# Nanobody replacements at the interface with a ThiS family protein

The target was a ThiS family protein from Hydrocarboniphaga.

Target sequence: MESMNTITIRFWGITARLAGAEQRVLQLSAGARVADAVEHLRLDATLSGELPRCAYAVGDDMVGLDHPLADGDELSVLPPVSGG

Starting nanobody, numbered sequentially along the chain: EVQLVESGGGLVQPGGSLRLSCAASGFTVDDYLMAWFRQAPGKEREGVSGILSIARVKYYADSVKGRFTISSDNAKNTVYLQMNSLRPEDTAVYYCARADEVGPDYREPSTYPYWGKGTLVTVSS

Predicted structure:
């Protein structure tokens, strides 16, 4: 039986506008990592160019692409925008 | 102009605690990725912890997780590093830094254009 985890993606700054939403829900296989979520997001042509320049956080922790994802995790997409 | 002034360094015994402060001017600390770096004698400057308060996210180097806590106080425009359970290997000059942007290399010193002068922390018996 394949286990699926529900991951909430939260978009910040320009990525919310490109996504057309402040959040999305993804279903990912158990054992998925942040990189797997990013690959799913990369299928959206409007986001794909921005994603390589973003940092990521799970909950309140900034993490790398190899960080594991668990059911119910919130993954934030942090674009490279600062100041005015 | 952007200025960062660290304070709170000193000499402390192993197992002790110190709180470092980084008073900022010329910008609002909550709007930027702020980080603490450290450099021990003969070693490269390394990332210790960072905070992006507007997004309520933080990071810590593995060597300090569970012992150090980063925080900010918007009213004082100041970032803090609470250092508990200090060890001799924590001895270093600690620097406050501000990034212009949050990118995947946020742990690397080369991605930070603004630095304070540093404050010395010595952990010794």
């Amino acid at each position: 039986m394949e286990s699926m985890n529900t991951i909430t993606i939260r978009f910040w700054g320009i990525t919310a506008r490109l996504a057309g939403a402040e959040q999305r829900v993804l279903q990912l296989s158990a054992g998925a990592r942040v990189a797997d979520a990013v690959e799913h997001l990369r299928l959206d042509a409007t986001l794909s160019g921005e994603l390589p320049r973003c940092a990521y956080a799970v909950g309140d922790d900034m993490v790398g692409l190899d960080h594991p994802l668990a059911d119910g995790d919130e993954l934030s997409v942090l674009p490279p925008v600062s100041g005015g | 102009e952007v200025q960062l002034v660290e304070s709170g360094g000193g000499l402390v015994q192993p197992g002790g605690s110190l709180r470092l402060s980084c008073a900022a001017s010329g910008f609002t600390v909550d709007d930027y990725l702020m980080a603490w770096f450290r450099q021990a004698p003969g070693k490269e400057r390394e990332g210790v912890s960072g905070i992006l308060s507007i997004a309520r996210v933080k990071y810590y180097a593995d060597s300090v997780k569970g012992r150090f806590t980063i925080s900010s106080d918007n009213a004082k425009n100041t970032v803090y590093l609470q250092m508990n359970s200090l060890r001799p290997e924590d001895t270093a000059v600690y620097y406050c830094a501000r990034a212009d942007e949050v990118g995947p290399d946020y742990r690397e010193p080369s991605t930070y254009p603004y630095w304070g002068k540093g404050t010395l922390v010595t952990v010794s018996s």

All structures and binding outcomes described here came from computational prediction, and none was measured.

## Loop contacts around the target's Trp12, Arg53 and Met62

Trial 1 put serine in place of the nanobody's Ala55 (CDR2), which lay against the target's Trp12, and threonine in place of Pro104 (CDR3), which rested on the target's Arg53. The variant ranked worse than the starting design, which remained the incumbent. It could not be placed reliably on the target. A hydroxyl may suit the tryptophan ring poorly, or losing proline may have loosened CDR3.

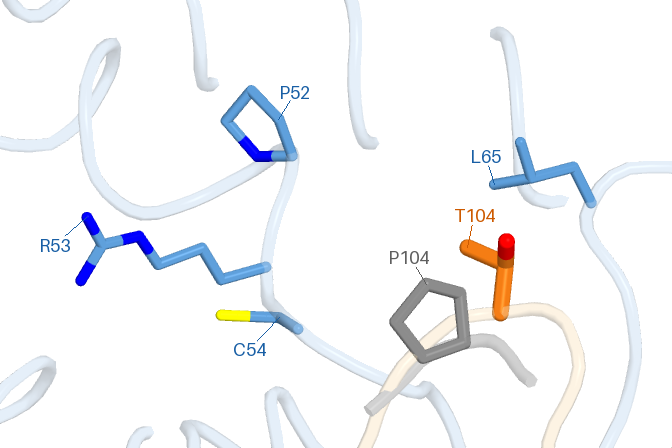
Threonine in place of Pro104 near the target's Pro52, Arg53 and Cys54, with the old side chain gray, the new one orange and target residues blue. Only one of the repeated predictions is pictured each time, with dashes for its possible hydrogen bonds; only those that persist from model to model count as bonds in the text.

Trial 2 combined glutamate in place of Leu33 (CDR1) with leucine in place of Gly103 (CDR3). Leu33 had grazed the target's Met62, and Gly103 the target's Arg53 and Ala55. This pair ranked worse and left the binding mode uncertain. A charge beside the nonpolar methionine was one plausible cost.

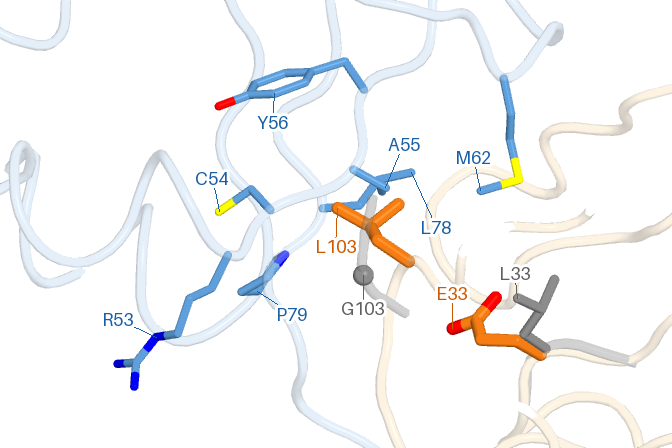
Glutamate in place of Leu33 and leucine in place of Gly103, overlaid on the earlier pose near the target's Arg53, Ala55 and Met62.

In trial 3, CDR2 received aspartate in place of Val57 and glycine in place of Lys58. The valine had nestled against the target's Ala57, Asp60 and Met62, while the lysine's backbone formed hydrogen bonds with the backbone of the latter two. The result ranked far worse, with no dependable pose. Aspartate could have repelled the target's Asp60, and flexible glycine could have destabilized the backbone pairing.

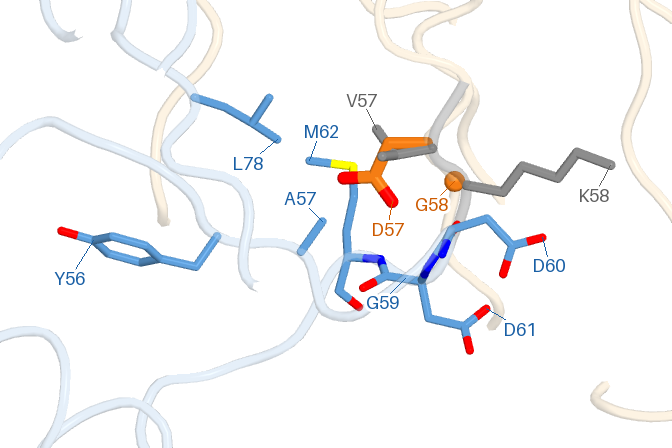
Aspartate in place of Val57 and glycine in place of Lys58, overlaid on the earlier pose near the target's Ala57, Asp60 and Met62.

Trial 4 tested glutamine in place of Leu33, at the edge of the target's Met62, with leucine again in place of Gly103, beside the target's Arg53 and Ala55. It ranked worse, and its placement was uncertain. Glutamine is neutral, so charge alone could not explain both trials 2 and 4. Polarity at position 33 or the shared Leu103 might have been responsible.

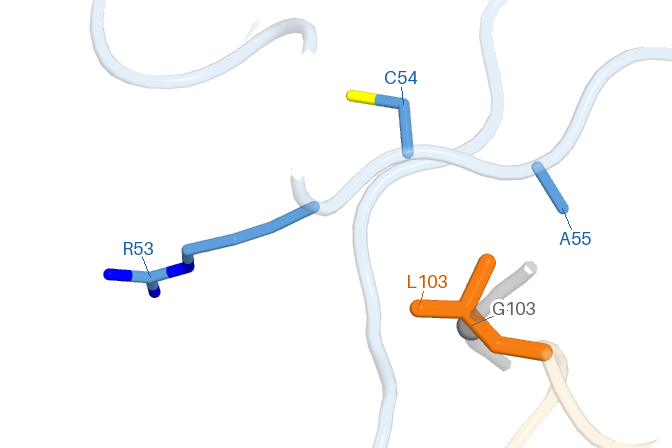
Leucine in place of Gly103 near the target's Arg53, Cys54 and Ala55.

Trial 5 introduced aspartate in place of the nanobody's Ala55, against the target's Trp12, and proline in place of Glu101 (CDR3), against the target's Pro80. The design ranked worse and yielded no trustworthy pose. Like serine, aspartate brought a polar group to an aromatic surface, although the proline could also have distorted CDR3.

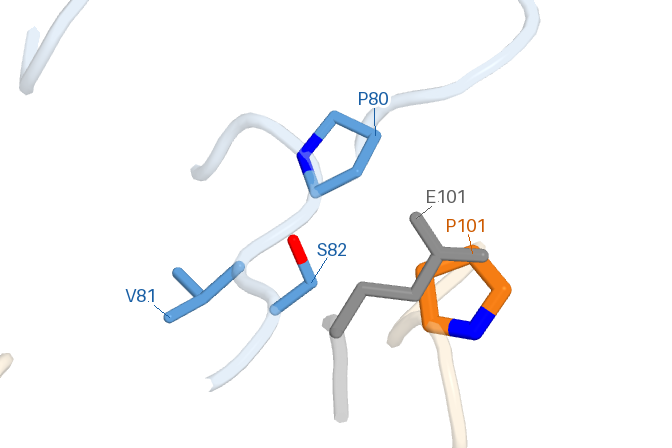
Proline in place of Glu101 near the target's Pro80, Val81 and Ser82.

Trial 6 placed methionine in place of Gly103 and leucine in place of Arg107, CDR3 residues that had brushed the target's Arg53 and Ala55, and its Met62, respectively. The ranking was essentially unchanged, and the incumbent stayed. Met103 only skimmed the target's Ala55, and Leu107 made no lasting contact. Position 103 could apparently accommodate a long side chain.

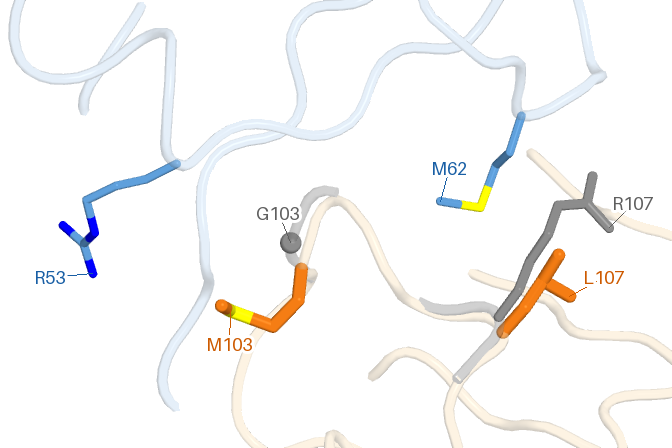
Methionine in place of Gly103 and leucine in place of Arg107, with the target's Arg53 and Met62.

## CDR2 and the surface around the target's Asp60 and Leu78

Trial 7 used proline in place of the nanobody's Ala55, on the target's Trp12, and lysine in place of Val57, on the target's Ala57, Asp60 and Met62. This variant ranked better and became the incumbent. Pro55 kept the tryptophan contact and added the target's Leu78. Lys57 retained valine's partners, also reached Leu78, and hydrogen-bonded to the backbone of the target's Gly59. Elsewhere, the nanobody's Tyr32 gained a hydrogen bond to the target's Gly84 backbone, and Glu101 a salt bridge with the target's Arg53. Proline's rigid, nonpolar ring plausibly suited this patch better than serine or aspartate had, though its effect was not separated from the lysine's.

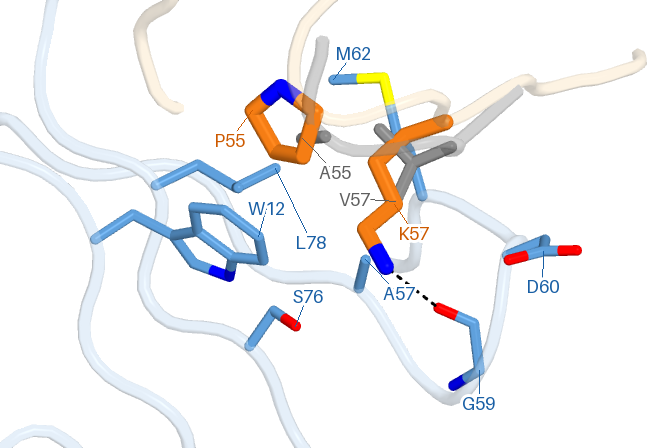
Proline in place of Ala55 and lysine in place of Val57 near the target's Trp12, Gly59, Asp60, Met62 and Leu78.

Trial 8 paired isoleucine in place of Leu33, which only grazed the target's Met62, with valine in place of Lys57, whose contacts included the target's Gly59 and Leu78. It ranked better still and took over as incumbent. Ile33 now packed against Met62, while Val57 resumed its original contacts and gave up Gly59 and Leu78. The lysine's extra interactions were therefore dispensable here, and closer nonpolar packing on the methionine may have outweighed them.

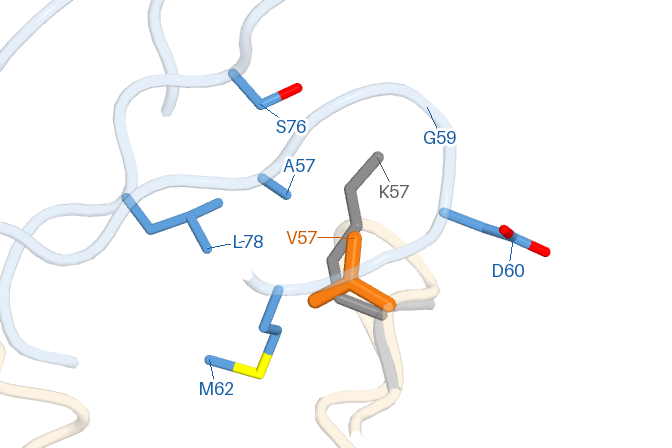
Valine in place of Lys57 near the target's Ala57, Gly59, Asp60, Met62 and Leu78.

Trial 9 brought arginine in place of Tyr32 (CDR1), leucine in place of Arg56 (CDR2), glutamate in place of Val57 and threonine in place of Val102 (CDR3). On the target, Tyr32 had engaged Gly83 and Gly84, Arg56 had brushed Asp60, Val57 had covered Ala57, Asp60 and Met62, and Val102 had lain on Ala55 and Leu78. The combination ranked far worse. Arg32 merely grazed the target's Val81, and Leu56 lost contact. Thr102 kept Leu78 and hydrogen-bonded to the target's Pro79 backbone. Glu57 preserved the packing but set its charge near Asp60. Repulsion there would also fit trial 3, although neither trial isolated it.

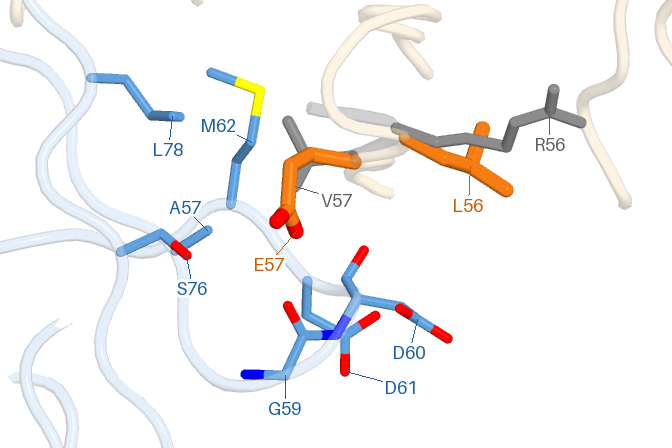
Leucine in place of Arg56 and glutamate in place of Val57 near the target's Ala57, Asp60 and Met62.

Trial 10 tested proline in place of Arg56, which lightly touched the target's Asp60, and alanine in place of Pro113 (CDR3), which had no stable contact. The pair ranked far worse. Pro56 still brushed Asp60 and Ala113 remained out of contact, so the contacts did not explain the drop. Strain in CDR2 or the loss of arginine near an acidic surface was possible.

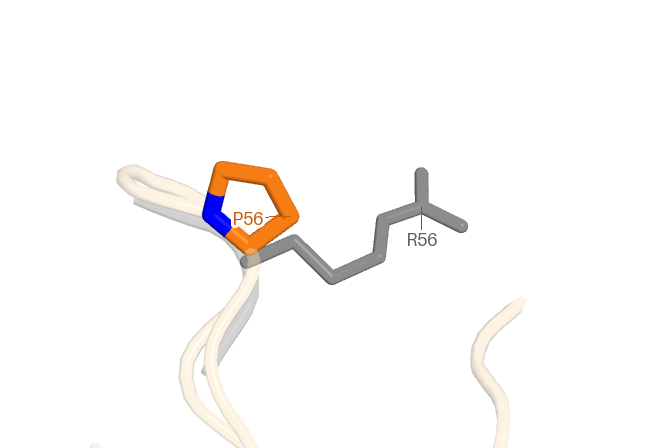
Proline in place of Arg56, with no target residue close enough to be drawn.

Trial 11 combined serine in place of Asp31 (CDR1), lysine in place of both Arg56 and Tyr59 (CDR2), and phenylalanine in place of Pro104. Asp31 had skimmed the target's Val81 and Gly83, and Arg56 its Asp60. Tyr59 had pressed on the target's Met62, and Pro104 on its Arg53. The design ranked far worse and could not be positioned reliably. Removing the tyrosine and proline rings may have disrupted packing at both sites.

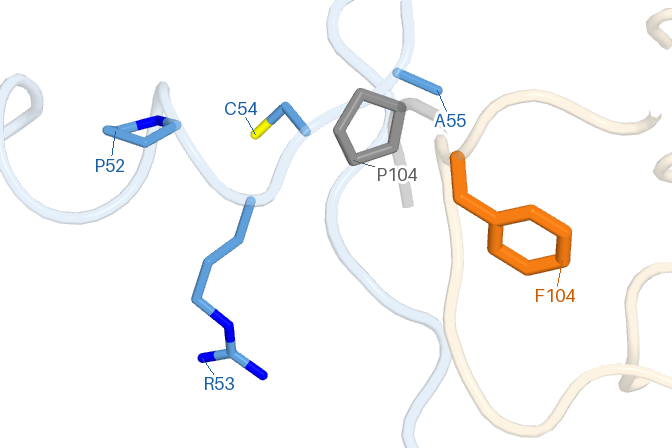
Phenylalanine in place of Pro104, overlaid on the earlier pose near the target's Pro52, Arg53, Cys54 and Ala55.

## CDR3 and the surface from the target's Met62 to Pro80

Trial 12 put leucine in place of both Ala99 (CDR3), which had no persistent target contact, and Arg107, at the fringe of the target's Met62. The variant ranked worse. Neither leucine engaged the target. Because Leu107 had been tolerated in trial 6, crowding within the nanobody at position 99 was a tentative explanation.

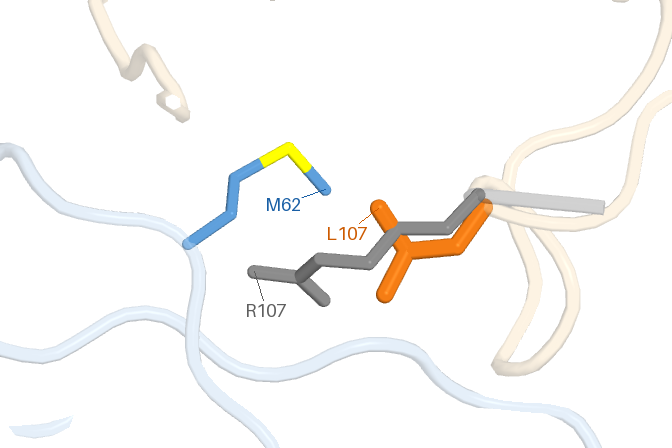
Leucine in place of Arg107 near the target's Met62.

Trial 13 introduced glycine in place of Ser53 (CDR2) and, in CDR3, lysine in place of Gly103, glutamate in place of Asp105 and alanine in place of Pro113. Only Gly103 had been in steady touch with the target, lightly, at Arg53 and Ala55. This set ranked better and was carried forward as the incumbent. Lys103 just reached the target's Ala55, and the other new residues made no steady contact. However, the nanobody's Val102 gained a backbone hydrogen bond with the target's Pro80, and Pro104 now also packed on the target's Cys54. The replacements may have reseated CDR3 indirectly. Ala113's presence here also shifted suspicion for trial 10 toward Pro56.

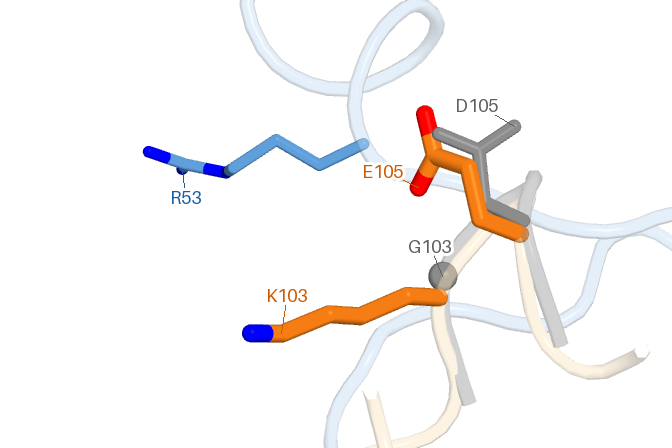
Lysine in place of Gly103 and glutamate in place of Asp105 near the target's Arg53.

Trial 14 used leucine in place of Tyr59, which lay on the target's Met62, and tyrosine in place of Val102, whose backbone bonded to the target's Pro80. The result ranked far worse, and the pose became uncertain. Leucine may not have reproduced the favorable packing of an aromatic ring on methionine, and tyrosine may have been too bulky at position 102.

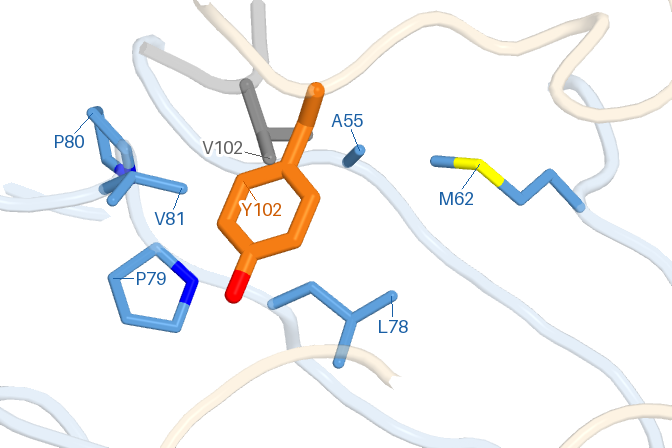
Tyrosine in place of Val102 near the target's Ala55, Leu78, Pro79 and Pro80.

Trial 15 combined valine in place of Ile54 (CDR2), glutamate in place of Lys58, isoleucine in place of Val102 and arginine in place of Tyr106 (CDR3). Ile54 had grazed the target's Trp12. Lys58 had paired through its backbone with the target's Asp60 and Met62, as had Val102 with Pro80. Tyr106 had covered the target's Ala55 and Met62 and hydrogen-bonded to its Val63 backbone. The variant ranked far worse, without a credible pose. Losing that tyrosine and adding an acid near Asp60 were likelier causes than the two conservative replacements.

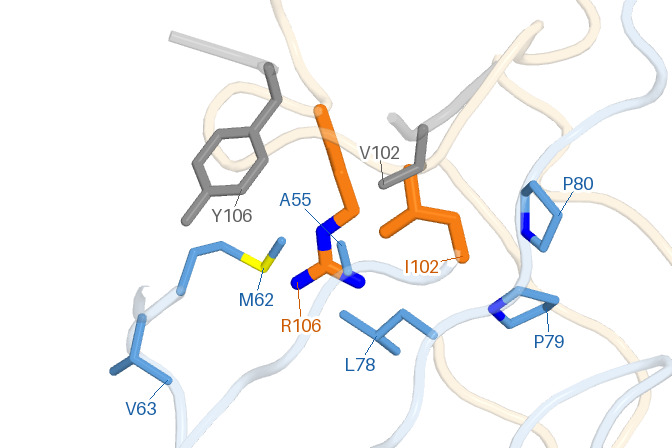
Isoleucine in place of Val102 and arginine in place of Tyr106 near the target's Ala55, Met62, Val63 and Pro80.

Trial 16 tested lysine in place of Arg56, beside the target's Asp60, with leucine in place of Tyr59, on the target's Met62. It ranked far worse and gave no reliable placement. Lysine preserved the charge, pointing to the lost aromatic ring, as in trials 11 and 14, although a specific need for arginine remained possible.

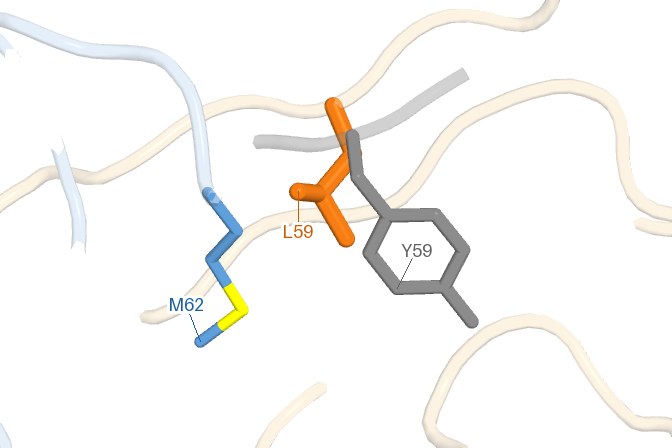
Leucine in place of Tyr59 near the target's Met62.

## The resulting interface

The design from trial 13 was the best overall. It ranked far better than the start and had a confidently predicted interface, carrying Ile33, Gly53, Pro55, Lys103, Glu105 and Ala113.

Final nanobody: EVQLVESGGGLVQPGGSLRLSCAASGFTVDDYIMAWFRQAPGKEREGVSGILGIPRVKYYADSVKGRFTISSDNAKNTVYLQMNSLRPEDTAVYYCARADEVKPEYREPSTYAYWGKGTLVTVSS

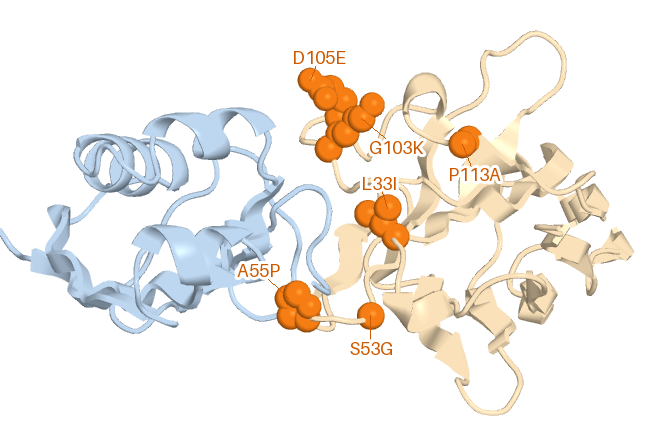
The final complex, with the target pale blue, the nanobody pale orange and side chains that differ from the start as orange spheres.

The predictions favored nonpolar and aromatic packing around the target's Met62, supplied by the nanobody's Ile33, Val57, Tyr59 and Tyr106. They also favored compact, nonpolar Pro55 on the target's Trp12 and Leu78, with the nanobody's Leu52 also against Leu78. Backbone hydrogen bonds anchored Lys58 to the target's Asp60 and Met62, and Val102 to its Pro80. Glu101 lay against that same proline, and Pro104 against the target's Arg53 and Cys54. Position 103 tolerated long, flexible methionine or lysine.

The predictions disfavored designs with polar residues at nanobody positions 33 or 55, acids at 57 or 58 near the target's Asp60, or replacements of Arg56, Tyr59, Val102, Pro104 or Tyr106. Since every trial changed several residues, these preferences remain inferences from combinations.